The surface covered by the binder, on a glutaredoxin from Bacillota, ran from the N-terminus across exposed β-strands to a neighbouring loop and helix, mixing charged side chains with nonpolar ones. The binder was a nanobody, numbered here sequentially along its chain and not by an antibody scheme. All structures and effects on binding were computed with a model, and none was measured.

Target sequence: MNPAEIIIIADGEATACCTEAPDLHTQIRYLAQGLSLAYGDQLTVEFLDLRQAPDHPLVRQVQAEGRRLPLLIFNREVKFEGGIPLLALKTMLERAGIFPRNGGESR

Starting nanobody: QVQLQESGGGLVQPGGSLRLSCAASGSISDIYRVGWYRQPPGKQREWVATINYYGGTKYADSVKGRFAISRDNAKNTVYLQMNDLKPEDTAVYYCNAYGLTDESWGQGTQVTVSS

Structure prediction before any mutation:
């Protein structure tokens, strides 16, 4: 089974678009950690801060295309931009056959 | 277009070590992730290790602590150091480069762990 790729790109200086009490960078960092813990080897998860990763090929591309941040790329396809809705993300993963594993186990 | 060439496979006894190499050539500027996968006899290909654009690494649980992925940017080469090899590590090992538009695979190198 090949792991699916999730790359999350955010601007650490940007204000969250909609609702969140912690700053956007902290929220996105928690999301990336949570995905890694919950899904284990099924996903490769990387968080890219626009300010700290300006030379990354994907960061250059999304800036050139004028994409709205934060965004989530799943297997090289932008699935969410301008926000990352957690329920929709979970549903997308389930439709791809990706279900939580390590996050639910005690060992 | 990226071309990948694996090398370093072979026959080794349990407990032994091998280092695999993956040399990349061609249009490599768009590559942002390189990984190792393996296909054991009669089984589906499975992920082993990944190294990202900034050198961060991740490993499958089955190889964690025994395998190490590393990179030499001057040679455009990624390595997989495999230590404490076990018979279940027997497989064809593939290098994979993940770029903006597509991914590239090498042709594979056989690793056989047998006494």
């Amino acid at each position: 089974m090949n792991p699916a790729e999730i790359i999350i790109i955010a601007d650490g200086e940007a204000t969250a678009c909609c609702t969140e009490a912690p700053d956007l960078h902290t929220q996105i960092r928690y999301l990336a950690q949570g995905l890694s813990l919950a899904y284990g080897d099924q996903l490769t998860v990387e968080f890219l801060d626009l300010r700290q990763a300006p030379d990354h090929p994907l960061v250059r591309q999304v800036q050139a295309e004028g994409r709205r941040l934060p965004l989530l790329i799943f297997n090289r396809e932008v699935k969410f931009e301008g926000g990352i809705p957690l329920l929709a993300l979970k549903t997308m993963l389930e439709r791809a056959g990706i279900f939580p594993r390590n996050g639910g186990e005690s060992r | 277009q990226v071309q990948l060439q694996e090398s370093g496979g072979g026959l080794v006894q349990p407990g032994g070590s091998l280092r695999l190499s993956c040399a990349a050539s061609g249009s490599i500027s768009d590559i942002y992730r390189v990984g190792w996968y393996r296909q054991p006899p009669g089984k589906q290909r499975e992920w082993v290790a990944t190294i990202n654009y900034y050198g961060g690494t991740k490993y499958a649980d089955s190889v964690k602590g025994r395998f190490a992925i590393s990179r030499d940017n001057a040679k455009n080469t990624v390595y997989l150091q495999m230590n404490d090899l076990k018979p279940e590590d027997t497989a064809v090992y593939y290098c994979n480069a993940y770029g903006l538009t597509d991914e590239s695979w090498g042709q594979g190198t056989q690793v056989t762990v047998s006494s």

In the starting complex, Y32 and R33 of the binder's CDR1 converged on target E5, while Y53 and Y54 of CDR2 lay along the target loop spanning A53 to H56. In CDR3, Y98 touched target E5 and R76, and L100 rested on the helix bearing P57, L58 and Q61. Framework residues, including W47, met the target's N-terminus. Each trial made substitutions in the working design, the best obtained up to that point, and was compared with it.

## Trial 1: Y32L and E103Q

When Y32L and E103Q were modelled together, the complex was greatly destabilized. The binder's Y32 had hydrogen-bonded to target E5 and packed against I7, H56, P57 and L58, whereas its E103 had only grazed target R76. The variant could not be placed reliably and was set aside. Losing the well-connected tyrosine seemed the likelier cause, although the pairing left this unresolved.

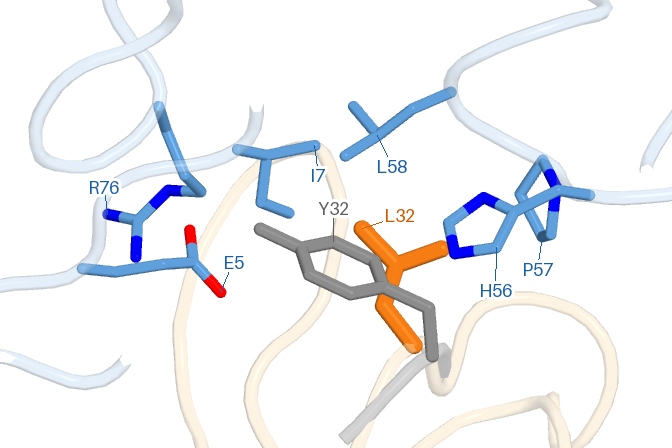
Y32L, laid onto the earlier pose near target E5, I7 and H56 to L58, with the old side chain gray, the new one orange and target residues blue. Here and below, any dashes link polar atoms that lie close in one sampled model; only those that persist from model to model count as bonds in the text.

## Trial 2: T101Y

T101Y appeared to enhance predicted affinity greatly. In CDR3, threonine had made only marginal contact with target R76, but tyrosine packed against target E65 and hydrogen-bonded to it. The longer side chain probably brought a hydroxyl within reach of a carboxylate that threonine could not use. Additional contacts formed elsewhere, including one from the binder's S29 backbone to target R60. This variant became the working design.

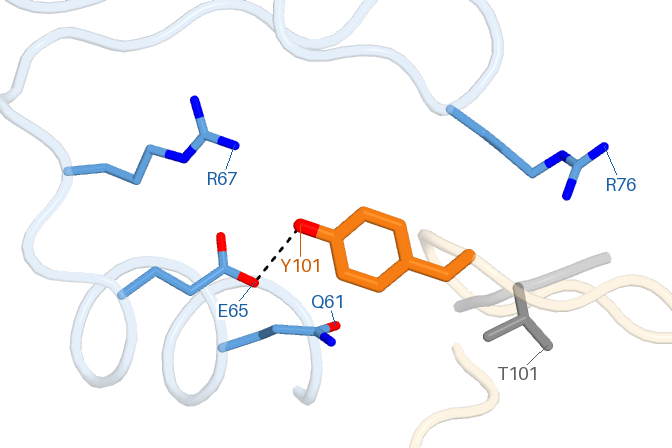
T101Y with target Q61, E65, R67 and R76.

## Trial 3: R33K

Relative to the working design, R33K was predicted to bind better. The binder's arginine had formed salt bridges with target E5 and E46 and a hydrogen bond with T44; lysine retained only the packing and salt bridge with E5. An unfavourable approach between binder D61 and target D41 also disappeared, and binder W47 gained contact with target M1. The local losses did not explain the improvement, which may have reflected a better fit overall. K33 was carried forward alongside Y101.

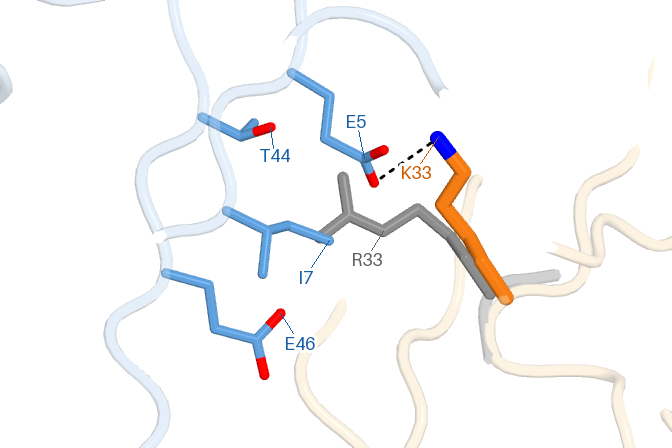
R33K with target E5, I7, T44 and E46.

## Trial 4: Y32G

The model indicated that Y32G made the nanobody bind far worse, and it gave no dependable pose. Glycine removed both the hydroxyl that bonded to target E5 and the ring that packed among I7, H56, P57, L58 and R76. Unlike the first trial, this one isolated the binder's position 32, supporting the inference that its tyrosine anchored CDR1. Y32 was retained.

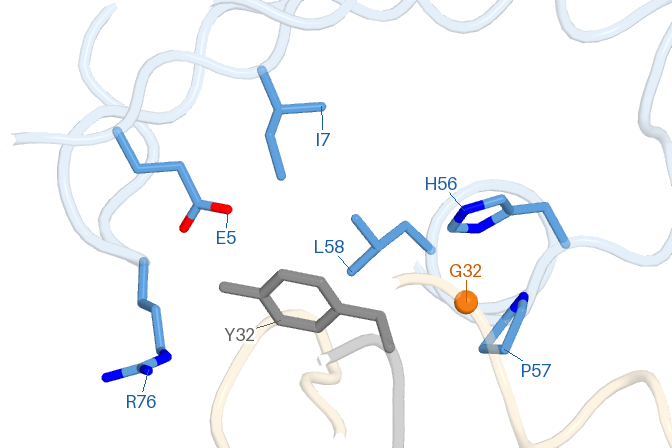
Y32G with target E5, I7, H56, P57, L58 and R76.

## Trial 5: Y54F

By the model's reckoning, the Y54F variant was about as good a binder as the working design. Phenylalanine preserved the CDR2 tyrosine's packing on target L48 and H56 and also touched A53. The hydroxyl thus appeared dispensable, as would be expected of a residue used mainly for its ring. With no clear gain, the substitution was not adopted.

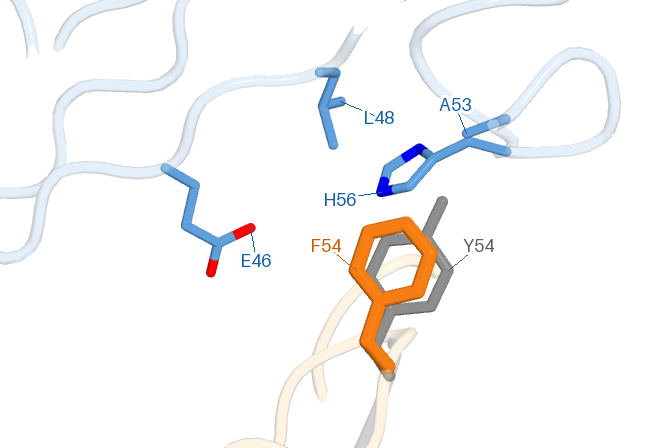
Y54F with target E46, L48, A53 and H56.

## Trial 6: Y53S

For the Y53S variant, predicted affinity fell sharply. The binder's Y53 had lain against target H56 and P57, and with serine the model found no convincing arrangement of the complex. Histidine and proline rings both pack well against an aromatic face, which a small polar side chain presumably could not replace. The tyrosine stayed.

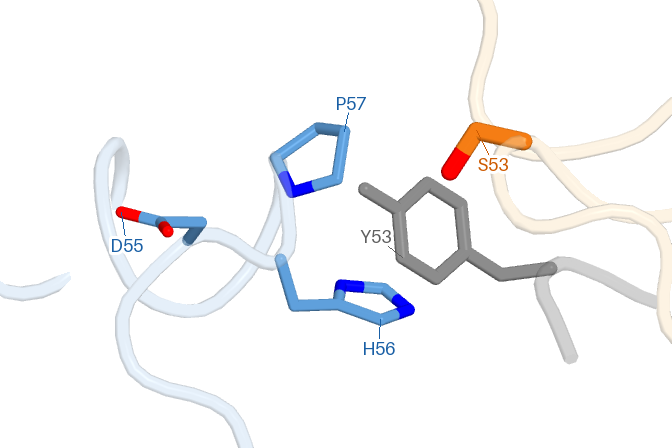
Y53S with target D55, H56 and P57.

## Trial 7: D30E

When D30E was modelled, the stability of the complex was essentially unaffected. The CDR1 aspartate had formed a salt bridge with target R60, whereas the longer glutamate merely brushed P57. That the bridge could be lost at no evident cost suggested it contributed little, as is common for ion pairs exposed to water. The working design kept D30.

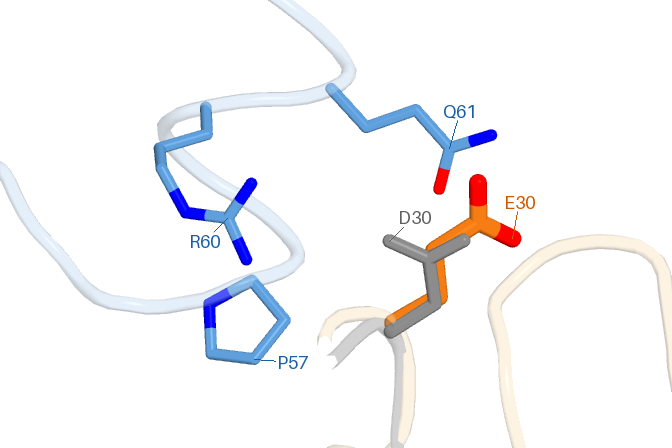
D30E with target P57, R60 and Q61.

## Trial 8: Y53M and Y98Q

Together, Y53M and Y98Q seemed to diminish predicted affinity. Methionine kept the tyrosine's contact with target H56 but exchanged P57 for L48 and L58, while glutamine gave up the packing on target R76 and scarcely reached it or E5. The binder shifted, its Y32 losing packing on target E5 and gaining it on E46, and its S29 moving from target R60 to L58 and Q61. The new contacts apparently did not compensate, but neither substitution could be blamed individually. Both were discarded.

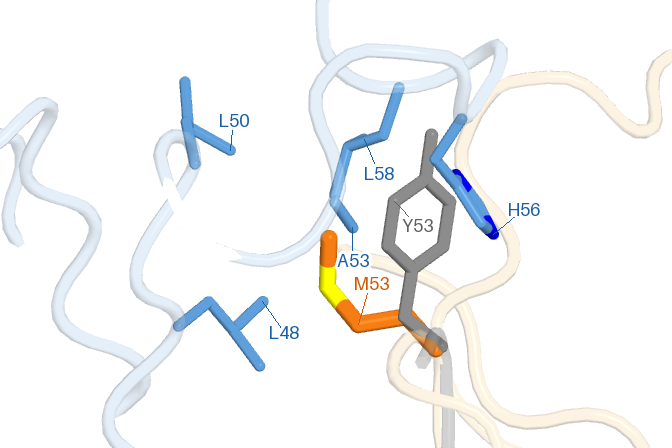
Y53M, with the old binder laid onto the new pose, near target L48, L50, A53, H56 and L58.

## Trial 9: E103D

Compared with the working design, E103D was predicted to bind worse. The CDR3 glutamate had formed a salt bridge with target R76, and aspartate kept it while adding packing. However, binder L100 moved from target L58 towards E77 and V78, and binder Y32 lost target P57. The shorter acid may have maintained its bridge only by drawing the binder away from the helix. E103 was kept.

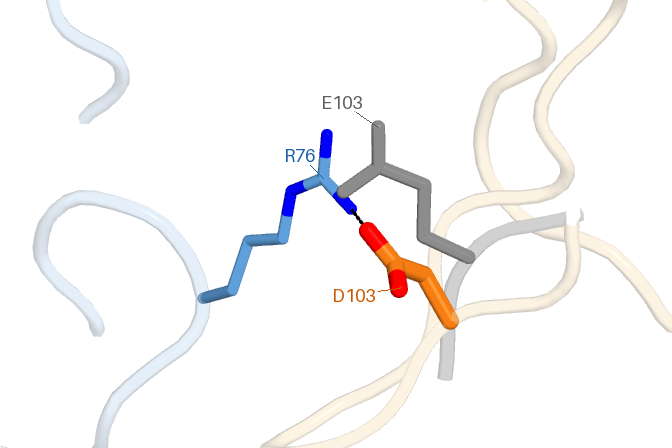
E103D with target R76.

## Trial 10: Y101M

According to the model, Y101M made the nanobody a far poorer binder, with no well-defined pose. Methionine offered nonpolar length but lacked the ring and hydroxyl with which the binder's Y101 engaged target E65. Considered alongside the original threonine, it suggested that this position needed both reach and a hydrogen-bond donor. Y101 remained in place.

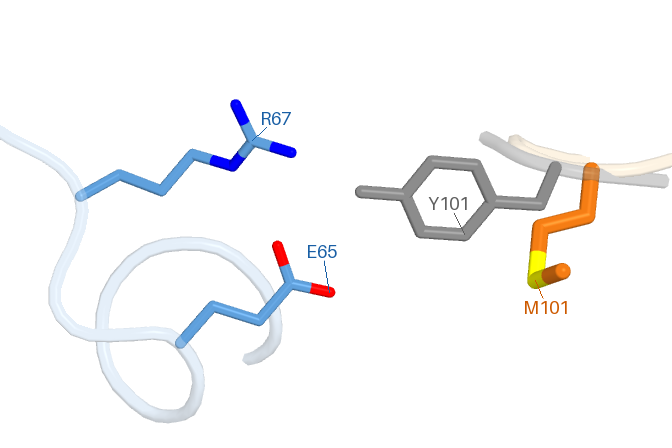
Y101M with target E65 and R67.

## Trial 11: Y98H

The Y98H variant was judged by the model to be a much weaker binder than the working design. Tyrosine at this CDR3 position had packed on target R76, whereas histidine made only glancing contact with R76 and E5. Binder Y32 also lost target P57, and binder W47 lost target M1. The smaller ring probably left the space underfilled, loosening the wider interface, and it was not adopted.

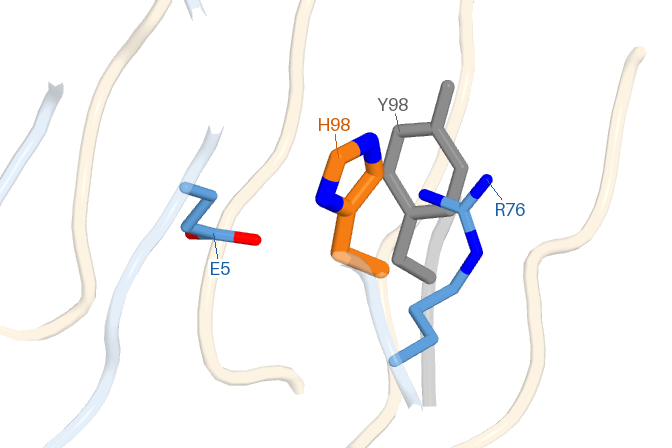
Y98H with target E5 and R76.

## Trial 12: Y54P

With Y54P, computed affinity dropped steeply. The binder's tyrosine had packed on target L48 and H56, but proline held no persistent contact, and binder Y32, W47 and K58 lost packing on target P57, P3 and T44, respectively. Since phenylalanine had been tolerated, the likely causes were loss of the aromatic ring, proline's restriction of the CDR2 backbone, or both. The working design was unchanged.

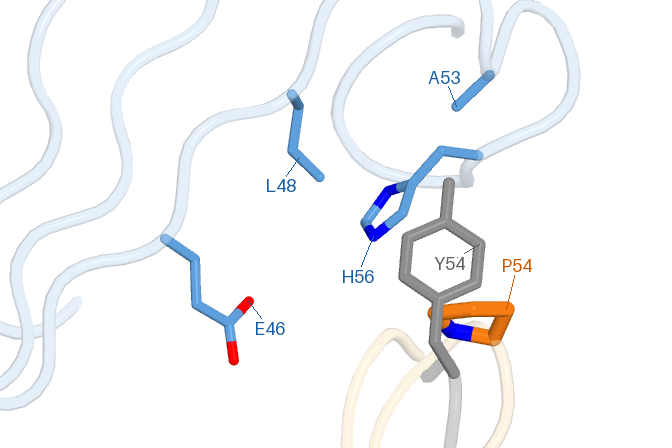
Y54P with target E46, L48, A53 and H56.

## Trial 13: E103T

Modelling E103T yielded a less stable complex. The short, neutral threonine could not reproduce the glutamate's salt bridge and hardly touched target R76, and binder Y32 again lost target P57. Because aspartate had also fared worse despite its charge, the binder's position 103 seemed to benefit from an acid of sufficient length. Glutamate was again retained.

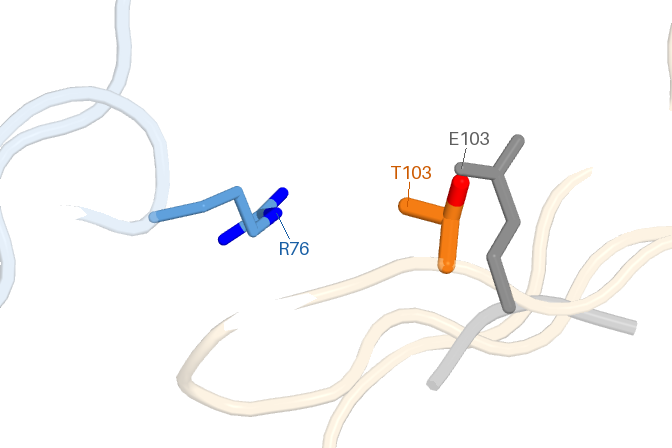
E103T with target R76.

## Trial 14: S29G

S29G appeared to leave predicted affinity intact. This CDR1 residue bonded to target R60 through its backbone, which glycine could do equally well. The neighbouring salt bridge between binder D30 and target R60 was lost, once more without an apparent penalty. As the substitution brought no advantage, S29 stayed.

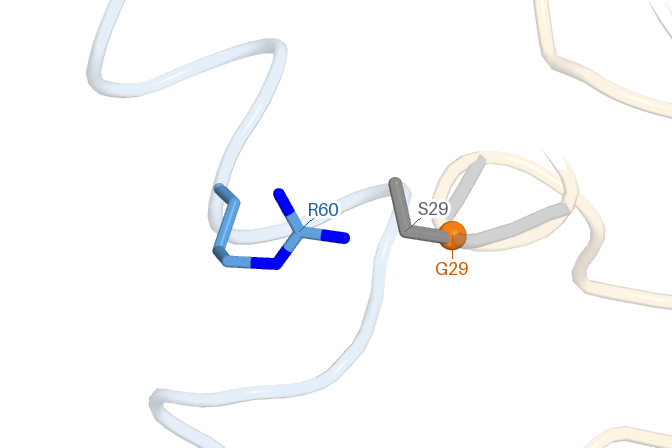
S29G with target R60.

## Trial 15: Y53L

Against the working design, Y53L was expected to bind far worse. Leucine replaced the ring that had covered target H56 and P57, and, as with serine, no credible pose emerged. Hydrophobicity alone therefore seemed insufficient at the binder's position 53. Methionine had at least supported a shifted pose in a paired trial, perhaps through its greater reach and flexibility, but tyrosine remained the choice.

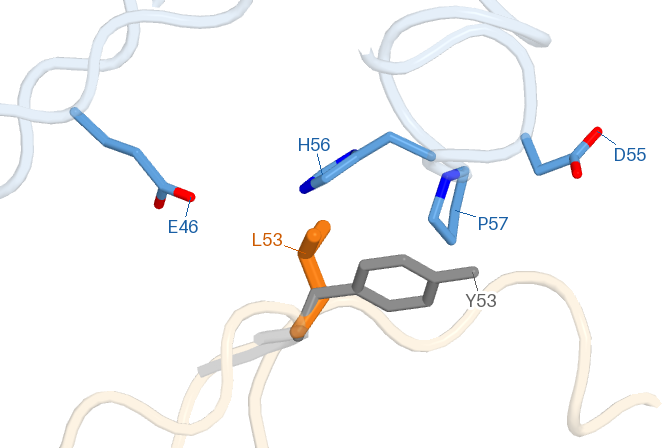
Y53L, laid onto the earlier pose, with target E46, D55, H56 and P57.

## Trial 16: Y98N

In the model, Y98N made the nanobody bind much less well. Asparagine replaced the tyrosine's packing on target R76 with a hydrogen bond, while binder Y32 lost target P57 and binder Y37 lost its bond to target N2. Added packing by binder Y101 and E103 evidently did not offset this. As with histidine, the side chain was probably too short to fill the site, and the variant was dropped.

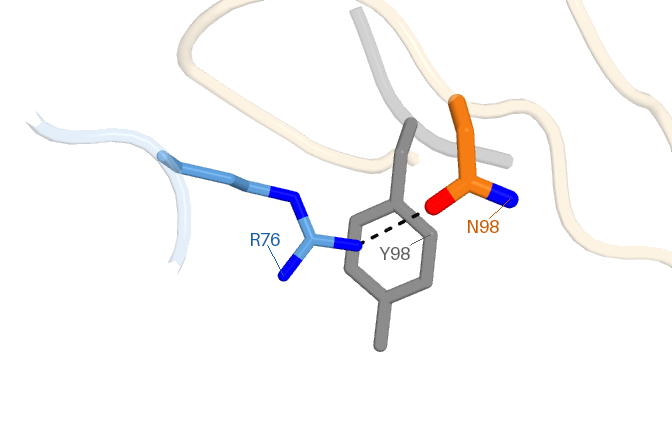
Y98N with target R76.

## Trial 17: G99P and D102S

By the model's estimate, the variant carrying G99P and D102S was a far weaker binder than the working design. Both original CDR3 residues had only skimmed target R76, so direct contacts did not explain why the variant lacked a reliable pose. Proline might have distorted the loop, or the aspartate might have helped to organize it, and the trial could not separate these possibilities. Neither substitution was kept.

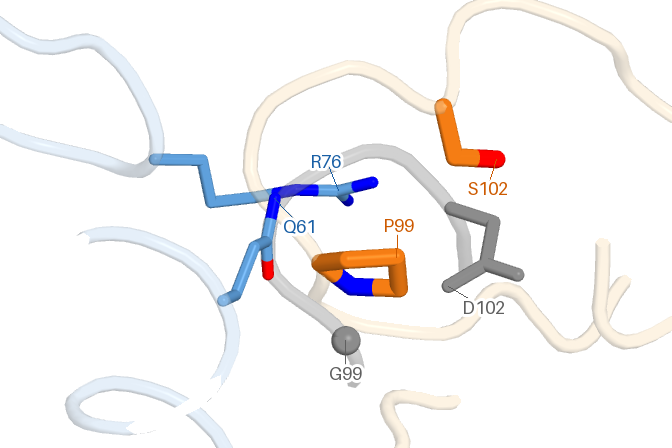
G99P and D102S with target Q61 and R76.

## Trial 18: Y98R and G99M

For the variant combining Y98R and G99M, predicted affinity rose. Arginine preserved the tyrosine's packing on target R76 and also reached E5, packing against it and forming a salt bridge. Methionine, like glycine, made little contact with R76. Binder W47 and Y53 gained hydrogen bonds with target N2 and D55, although binder Y37 lost its own bond to N2 and binder D61 again approached the like-charged target D41. The long, basic arginine offered the more plausible explanation, but an effect of methionine on the loop could not be excluded. Both substitutions were adopted.

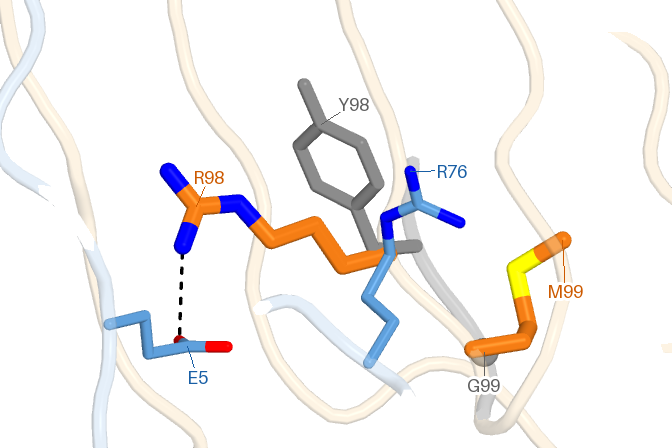
Y98R and G99M with target E5 and R76.

## The resulting design

The best design overall carried R33K, Y98R, G99M and T101Y. It was predicted to bind far better than the starting nanobody, with a confidently modelled interface.

Final nanobody: QVQLQESGGGLVQPGGSLRLSCAASGSISDIYKVGWYRQPPGKQREWVATINYYGGTKYADSVKGRFAISRDNAKNTVYLQMNDLKPEDTAVYYCNARMLYDESWGQGTQVTVSS

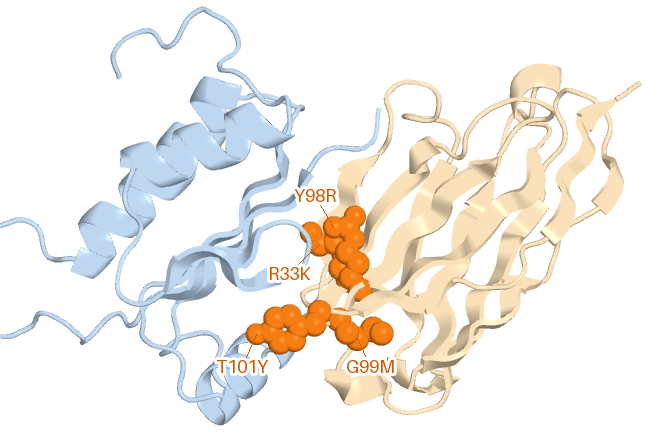
The whole final complex, with the target pale blue, the binder pale orange and the side chains that differ from the start as orange spheres.

The predictions favoured a binder that surrounded target E5 with a tyrosine hydroxyl from position 32 and positive charge from lysine at 33 and arginine at 98, the last tested only with M99. They also favoured aromatic cover of the target's H56 region, with tyrosine at binder positions 32 and 53 and either tyrosine or phenylalanine at 54. In CDR3, the preferred residues were glutamate at 103, facing target R76, and tyrosine at 101, which in the final complex hydrogen-bonded to target E65 and R67 and packed on E77 and V78. Binder L100 and W47 completed the interface but were never varied, while positions 29 and 30 tolerated the modest changes tried.

The computed outcomes argued against replacing the rings at binder positions 32, 53, 54 and 101 with non-aromatic side chains, against short polar residues at 98, and against shortening the acid at 103. Proline in the contacting loops also warranted caution. Across this surface, the model tended to prefer side chains long enough to reach their partners without disturbing the packing around them.